Scientist: The target is an N-acetyltransferase from Vibrio: MEFIVFEESDYAQLIDWIDSKELNYLWGGPAYEYPLSHSQIKRHCAQESVFPFLARHEGQSVGFIELYRASPSEFRVCRVFIASEFRGLGLAQEMVRLATEKAHVEFNANLLTLNVFSHNGSAIKCYENLGFVTTSTQVGDREFEEKVWELSTMEKRL

The starting design is a 65-residue minibinder: MTEEEYQRLYAEMLSLVRQLMESSDPDEEYRLLIQIAELMERGSEYDPDVFLNFTAVPEYFLSRR

Predicted complex (target, then binder):
Amino acid sequence: MEFIVFEESDYAQLIDWIDSKELNYLWGGPAYEYPLSHSQIKRHCAQESVFPFLARHEGQSVGFIELYRASPSEFRVCRVFIASEFRGLGLAQEMVRLATEKAHVEFNANLLTLNVFSHNGSAIKCYENLGFVTTSTQVGDREFEEKVWELSTMEKRL
Amino acid sequence: MTEEEYQRLYAEMLSLVRQLMESSDPDEEYRLLIQIAELMERGSEYDPDVFLNFTAVPEYFLSRR
């Protein structure tokens, strides 16, 4: 897998990937509005704290990941995306591994963090295989059919 | 699960997300989040890479509390 800086020439690819308001909501959060646009990506990526990357596999663009600098040595992993035609190959785990190495080596990061729904057992397992550990859980204050939602914060010290 | 069952599950999850985006009732939002989370759990066993797309929880799930 190649792991390269996401640049303006890559914006069209991301726009094509994020092709519904629901996906943009789940993937982009408060940073973006649907439809995703060149100007939105340019504005977001111009921020000093935003470090976007493109993953390529066998010469094809396969995924996107953003590192957000929360403090001089702490980064958040966010906006992870693998294109649908490249799923089921373990490429998301490899992409996060390369992003982790980049944060440590290039940015002198000593802590990576992320948030994940606690019910997403496959994502949690993926991050655990990469050395992340759950450090806190945020639990909803209501029940629905005896269930509560949970959000896990996971961390990796570098 | 089959590919067809998975595609129906994924479509249902996105329908719930659309309802969540349109809701202003905290009790309805809470219910929808639970239902979405259950579908994410089931879908992630079939296609784990898809559900990594949703692992960087948007800040406003956290800020809406």

Where do they meet?

Colleague: All structures and binding effects here are inferred by computation, not measured. The binder's first helix lies against target Lys21, Glu22, Tyr25 and Leu26. Its second meets target Phe117, His119 and the loop from Gly140 to Trp149. A binder loop then reaches target Arg87, Ala92 and Tyr127, and the third helix sits by target Tyr25, Pro30 and Leu151. This design is our first template, meaning the best so far, on which each variant is built and against which it is judged.

Scientist: Does the A56L/F61M variant hold on to the target more tightly?

Colleague: Seemingly not; its predicted grip stays similar. In the third helix, binder Ala56 only grazes target Leu26, whereas leucine reaches Trp27, Gly28, Cys78 and Arg79. Binder position 61 trades target Tyr25 and Phe117 for Trp149. Gains and losses may cancel, and the template stays.

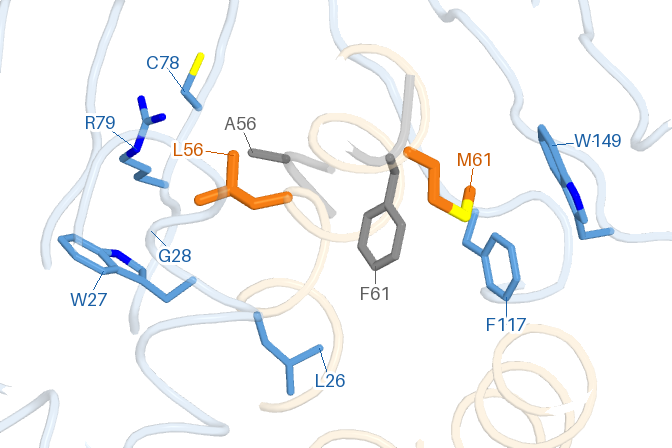
A56L/F61M, with old side chains gray, new ones orange and target residues blue, including Trp27, Arg79, Phe117 and Trp149. These views use one predicted model apiece and draw its polar contacts as dashes; a bond that most other predictions lack is treated as absent in the text.

Scientist: E41L: good or bad for binding?

Colleague: Neither, really; modelled binding holds steady. Glutamate and leucine both rest against target His119 from the second helix, so the charge appears dispensable. The template keeps glutamate.

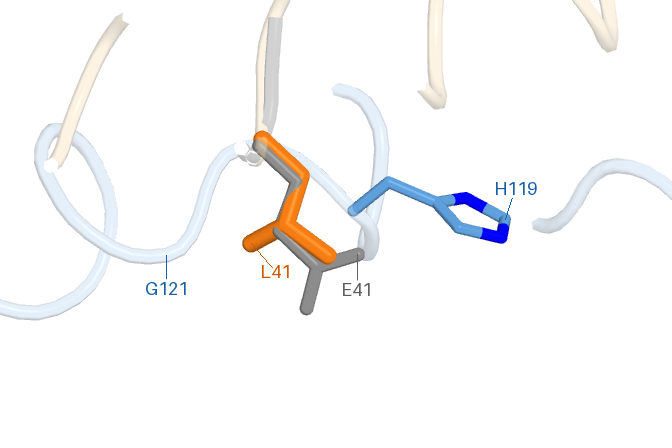
E41L beside target His119 and Gly121.

Scientist: Is the F54L variant worse at binding than the template?

Colleague: No, they're predicted to be comparable. In the binder's loop, Phe54 touches target Leu23 and Leu26, while leucine retains only Leu26. A smaller hydrophobic group seems tolerated, but it isn't adopted.

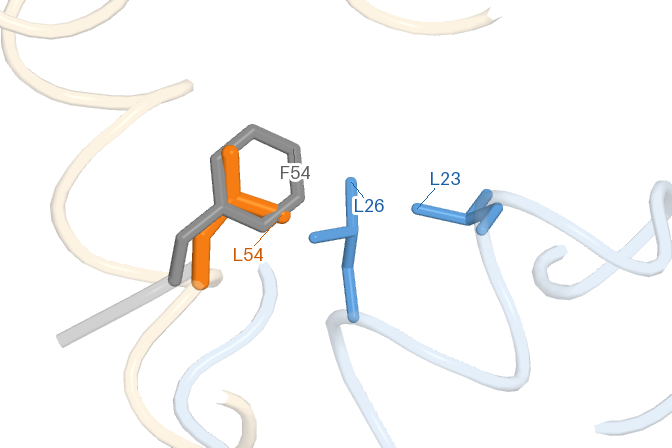
F54L with target Leu23 and Leu26.

Scientist: What does I34L/L52F do to binding?

Colleague: Nothing notable, by prediction. Binder Leu34, in the second helix, loses isoleucine's contact with target Phe144. Binder Phe52 fills the same pocket as leucine, formed by target Ala92, Ala123, Cys126 and Tyr127, and adds Val80. Neither is carried forward.

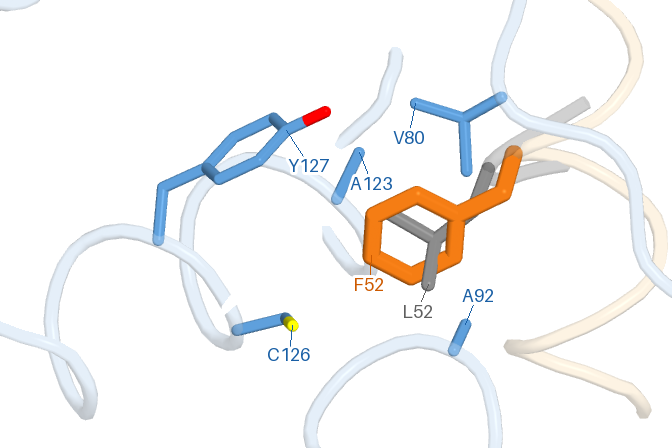
L52F among target Val80, Ala92, Ala123, Cys126 and Tyr127.

Scientist: Would L14R/A56L count as affinity maturation?

Colleague: No, it erodes predicted affinity. Binder Arg14 adds a salt bridge to target Glu22, which leucine simply leans against, and binder Leu56 this time meets only target Leu26. These contacts don't explain the decline. The template stands.

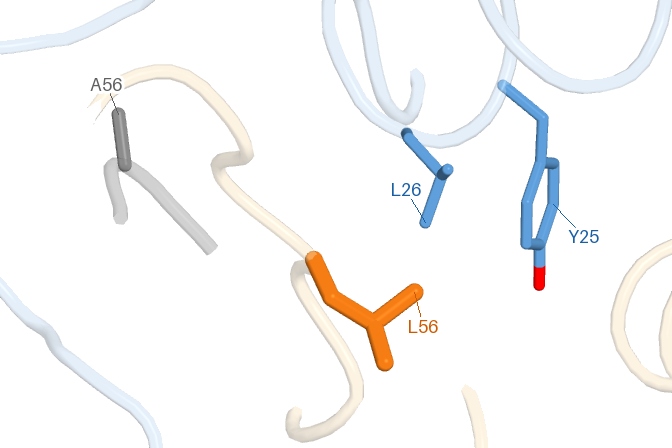
A56L near target Tyr25 and Leu26, with the old binder laid onto the new pose.

Scientist: Does V17F/D47P/F54Y/F61W grip more tightly?

Colleague: Seemingly not; its computed grip loosens, so it is dropped. In the template, binder Val17, Phe54 and Phe61 all touch the target helix bearing Tyr25 and Leu26, while binder Asp47 skims target Arg87. Larger side chains might crowd that helix, but the variant can't be placed reliably, so its contacts are unknown.

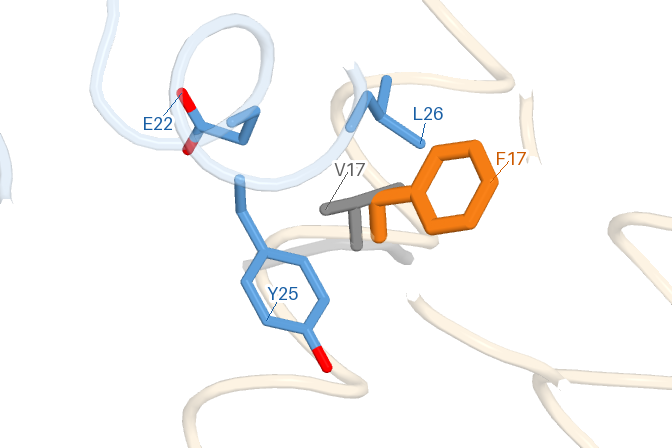
V17F with target Glu22, Tyr25 and Leu26.

Scientist: Is V50A/P58G good or bad for binding?

Colleague: Good; predicted affinity rises, and this becomes the template. Binder Ala50 keeps valine's contact with target Arg87. Binder Gly58 brushes target Leu151, where proline has no stable contact, and neighbouring binder Val57 gains target Phe117. Removing proline may let the third helix settle differently, though neither substitution is tested alone.

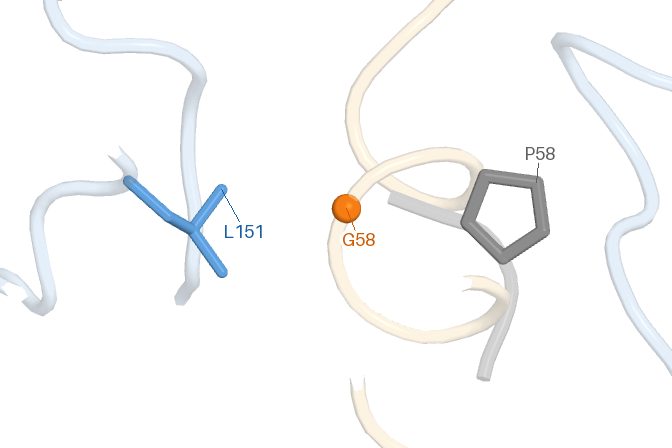
P58G near target Leu151, with the old binder laid onto the new pose.

Scientist: Does V17Y/A56E bind worse than this template?

Colleague: Yes, far worse in the prediction, and it is discarded. Binder Tyr17 keeps target Leu26 but loses valine's contact with Glu22. Binder Glu56 forms salt bridges with target Arg76 and Arg79, where alanine makes only light contacts nearby. Burying that charge may cost more than the bridges repay, or tyrosine may be too bulky.

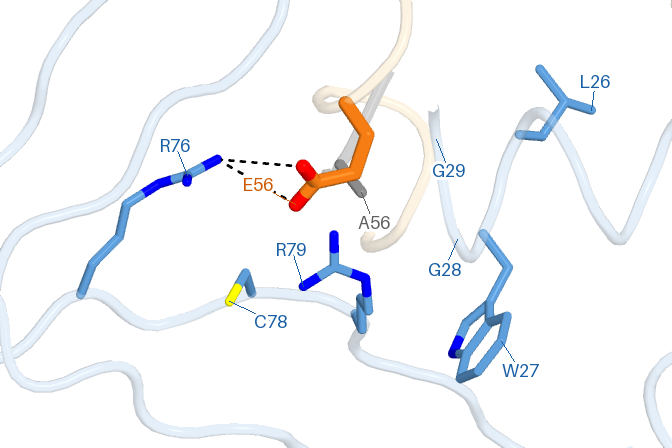
A56E with target Gly28, Arg76 and Arg79.

Scientist: What does V17K/F61I/R64V/R65T do?

Colleague: It greatly weakens predicted binding, so the template stays. The three substituted positions near the binder's end have little target contact beforehand, whereas binder Val17 sits against target Glu22 and Leu26. Lysine may suit that partly hydrophobic spot poorly, but without a dependable pose this is conjecture.

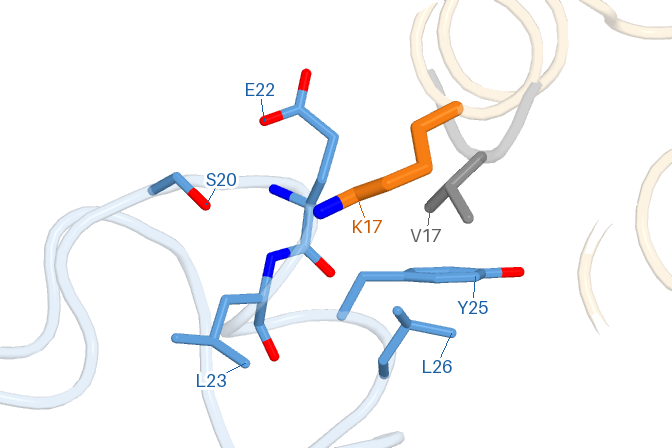
V17K near target Glu22, Tyr25 and Leu26, with the variant laid onto the earlier design's pose.

Scientist: Would Y30R/A37S mature affinity?

Colleague: No, computed affinity stays flat, and neither is kept. In the second helix, binder Tyr30 spreads across the target loop, hydrogen bonding to Arg142 and Trp149. Arginine instead gains a salt bridge to target Asp141 but sits near the like-charged Arg142, which may offset it. Binder Ser37 loosens alanine's contact with target His119.

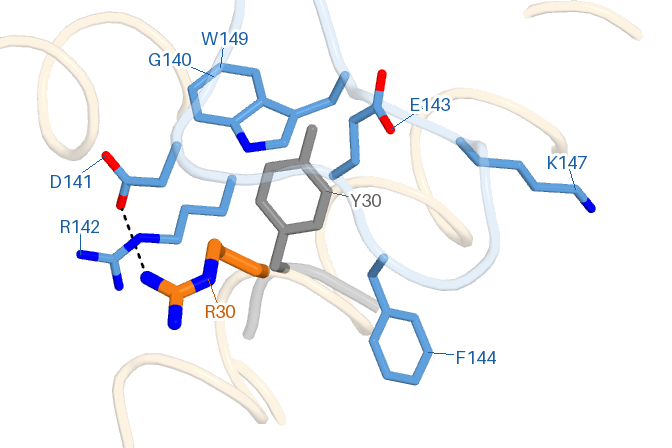
Y30R with target Asp141, Arg142 and Trp149.

Scientist: Does Y30N/A37Q hold on more tightly?

Colleague: Seemingly yes, by prediction, and it becomes the template. Binder Asn30 covers less of the loop than tyrosine but still hydrogen bonds to target Trp149 and the Arg142 backbone. Binder Gln37 reaches further than alanine, bonding to target His119 and the backbones of Val148 and Glu150. Either amide could be responsible.

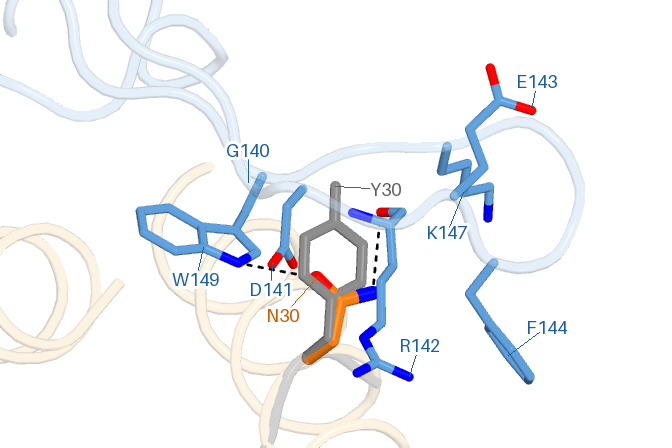
Y30N with target Asp141, Arg142 and Trp149.

Scientist: N53G: good or bad for binding?

Colleague: Good; predicted affinity rises sharply, giving a new template. In the binder's loop, Asn53 bonds to the backbone of target Val77 and touches Cys78 and Val80. Glycine merely skims target Leu26, Trp27 and Val80, yet binder Leu20 gains target Tyr25 and binder Val57 regains target Phe117. Glycine's small size or backbone freedom may let the surrounding interface seat better.

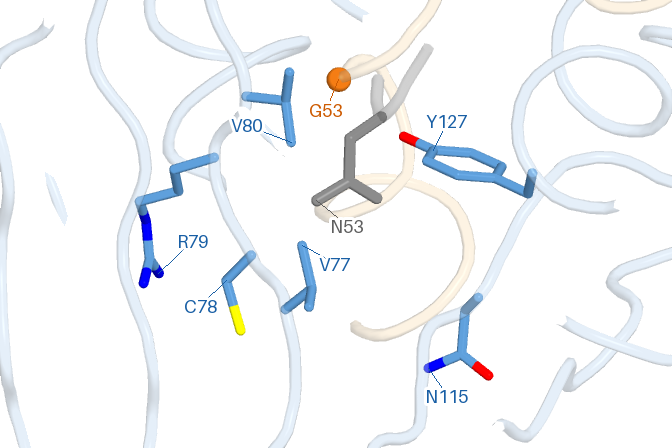
N53G with target Val77, Cys78 and Val80.

Scientist: Is L14E/E38D/G53N/E59A worse than the template?

Colleague: Yes, modelled binding is far worse, and it is dropped. Binder Glu14 puts a negative charge beside target Glu22, and binder Ala59 loses glutamate's hydrogen bond to target Asn115. Binder Asp38 preserves the salt bridge to target Lys147. Restoring binder Asn53, now against target Phe81, undoes a favorable substitution and plausibly contributes.

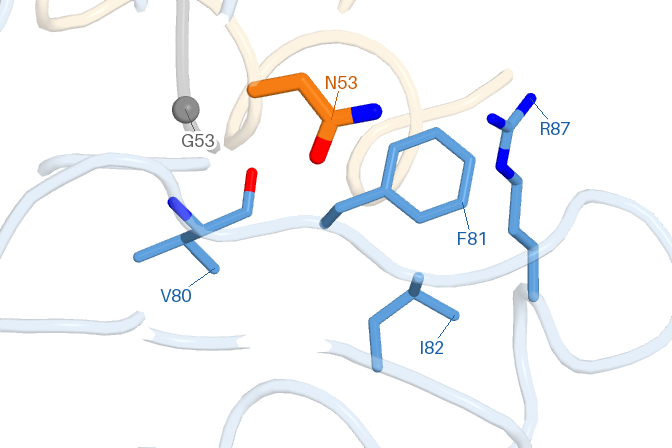
G53N with target Val80, Phe81 and Ile82.

Scientist: What does D49E/T55A do to binding?

Colleague: Nothing notable; it is expected to hold steady. Binder Asp49 bonds to the backbone of target Gly88, and the longer glutamate also reaches those of Leu91 and Ala92. Binder Ala55 keeps target Asn115 but loses threonine's contact with Val116. The template is unchanged.

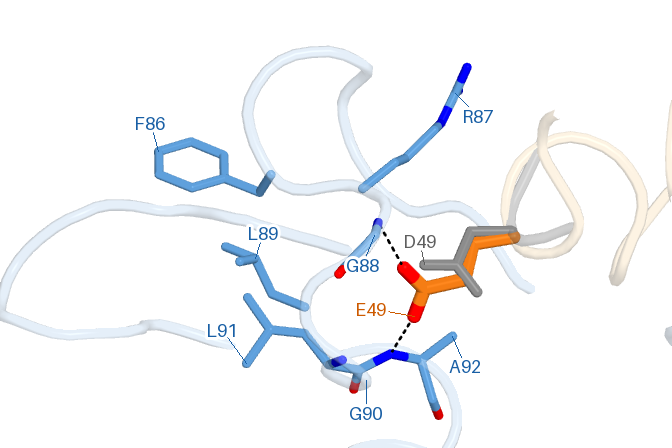
D49E with target Arg87, Gly88, Leu91 and Ala92.

Scientist: Would Q37R/G53S be affinity-maturing?

Colleague: No, predicted affinity falls, so neither is kept. Binder Arg37 retains the bond to target Val148 but loses glutamine's contacts with Trp149 and Glu150. Binder Ser53 adds a bond to the backbone of target Val80, yet may sacrifice the fit that glycine allows.

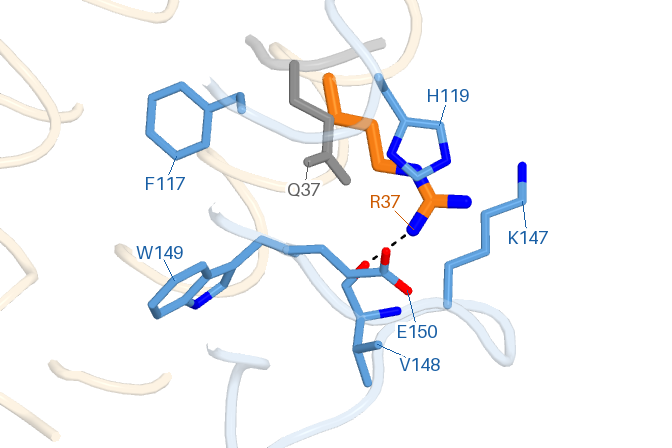
Q37R with target His119, Val148, Trp149 and Glu150.

Scientist: Does Q35R/Q37A/D49E/T55A hold the target more tightly?

Colleague: Seemingly yes; its modelled grip tightens, and all four enter the template. Binder position 35 has no lasting target contact before or after, and Ala37 gives up glutamine's hydrogen bonds while touching target Phe117 and His119. Binder Glu49 and Ala55 behave much as before. That pair alone is neutral, so Q35R or Q37A presumably matters, perhaps in combination with it. The contacts don't show how.

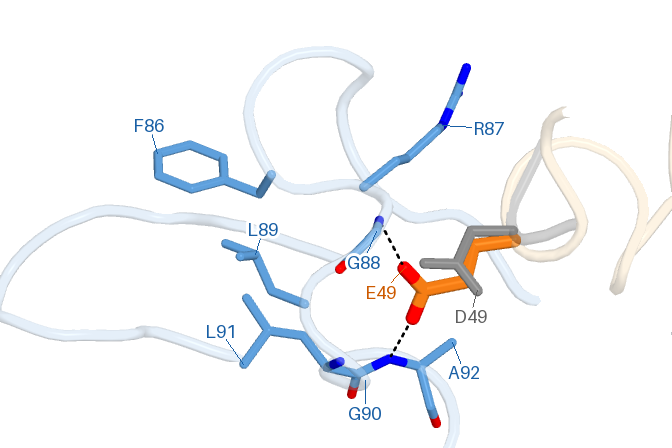
D49E with target Gly88, Gly90, Leu91 and Ala92.

Scientist: Is L20V/L33F/E41D/L52K good or bad for binding?

Colleague: Bad; predicted binding drops steeply, and the template stays. Binder Val20 nearly loses target Tyr25, binder Phe33 adds target Phe117, and binder Asp41 keeps target His119. Binder Lys52 brings a charge into leucine's hydrophobic pocket by target Cys126 and Tyr127. That is a likely cost, though it isn't isolated.

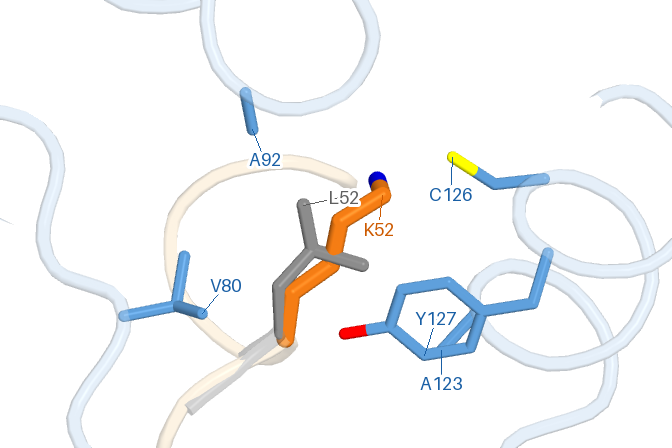
L52K among target Val80, Ala92, Cys126 and Tyr127.

Scientist: Is A55W worse at binding than the template?

Colleague: No, they're computed to be comparable. At the start of the third helix, alanine touches target Asn115, and tryptophan adds Leu114, Val116 and Tyr127. Binder Leu52 meanwhile loses target Val80. There seems to be room for bulk but no reward, so alanine stays.

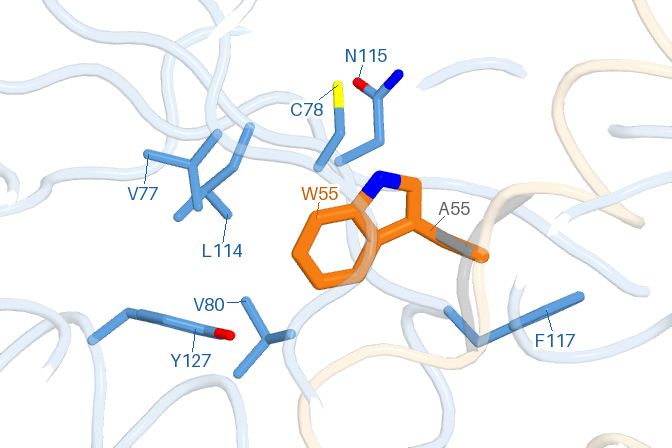
A55W with target Leu114, Asn115 and Tyr127.

Scientist: What does N30Y/Y60F do to binding?

Colleague: It weakens predicted binding and isn't adopted. Binder Tyr30 covers more of the target loop but lacks asparagine's hydrogen bond to Trp149, and binder Arg65 loses its bond to target Gly140. Binder Phe60 touches target Pro30 just as tyrosine does. That points toward position 30, without excluding the lost hydroxyl at 60.

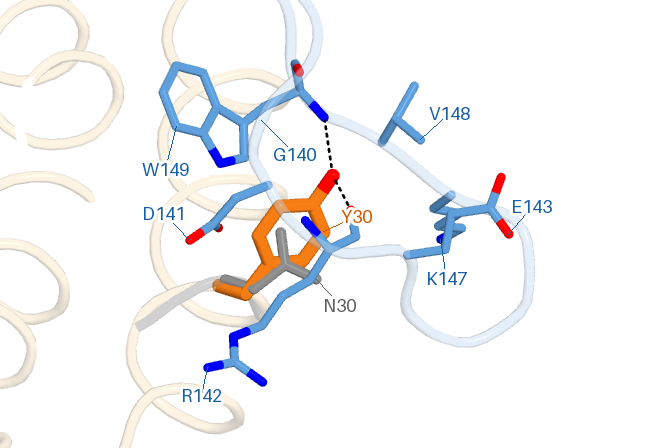
N30Y with target Gly140, Arg142 and Trp149.

Scientist: Which design is best overall?

Colleague: The current template, carrying Y30N/Q35R/D49E/V50A/N53G/T55A/P58G. It is predicted to bind far better than the start, with a confidently modelled interface: MTEEEYQRLYAEMLSLVRQLMESSDPDEENRLLIRIAELMERGSEYDPEAFLGFAAVGEYFLSRR

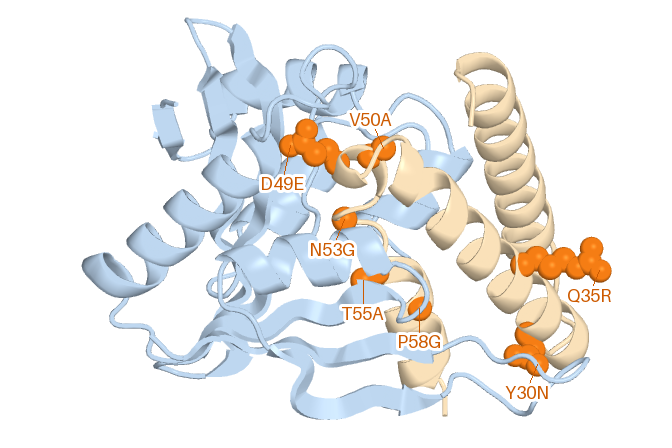
The final complex, with the target pale blue, the binder pale orange and side chains that differ from the start as orange spheres.

Scientist: So what does this target want from a binder?

Colleague: The predictions favor hydrophobic side chains at three patches: binder Val17, Leu20 and Phe54 on the target helix around Tyr25 and Leu26; binder Leu33, Ile34 and Met40 around target Trp149 and Phe117; and leucine or phenylalanine at binder position 52, beside target Tyr127.

Around these, the favored design uses polar groups. Binder Asn30 bonds to target Arg142 and Trp149, an acid at binder position 49 meets the target backbone near Gly88, and binder Arg18, Asp27 and Glu38 pair with target Glu22, Arg142 and Lys147 respectively. The clearest single preference is glycine at binder position 53, while positions 41 and 55 tolerate quite different side chains.

The predictions disfavor variants that replace binder Gly53, or put bulk or charge at 17, charge at 14 or 56, or lysine at 52, although each of these comes with other substitutions. Extra salt bridges and hydrogen bonds don't reliably improve predicted binding, and a smaller residue that lets its neighbours fit can do more.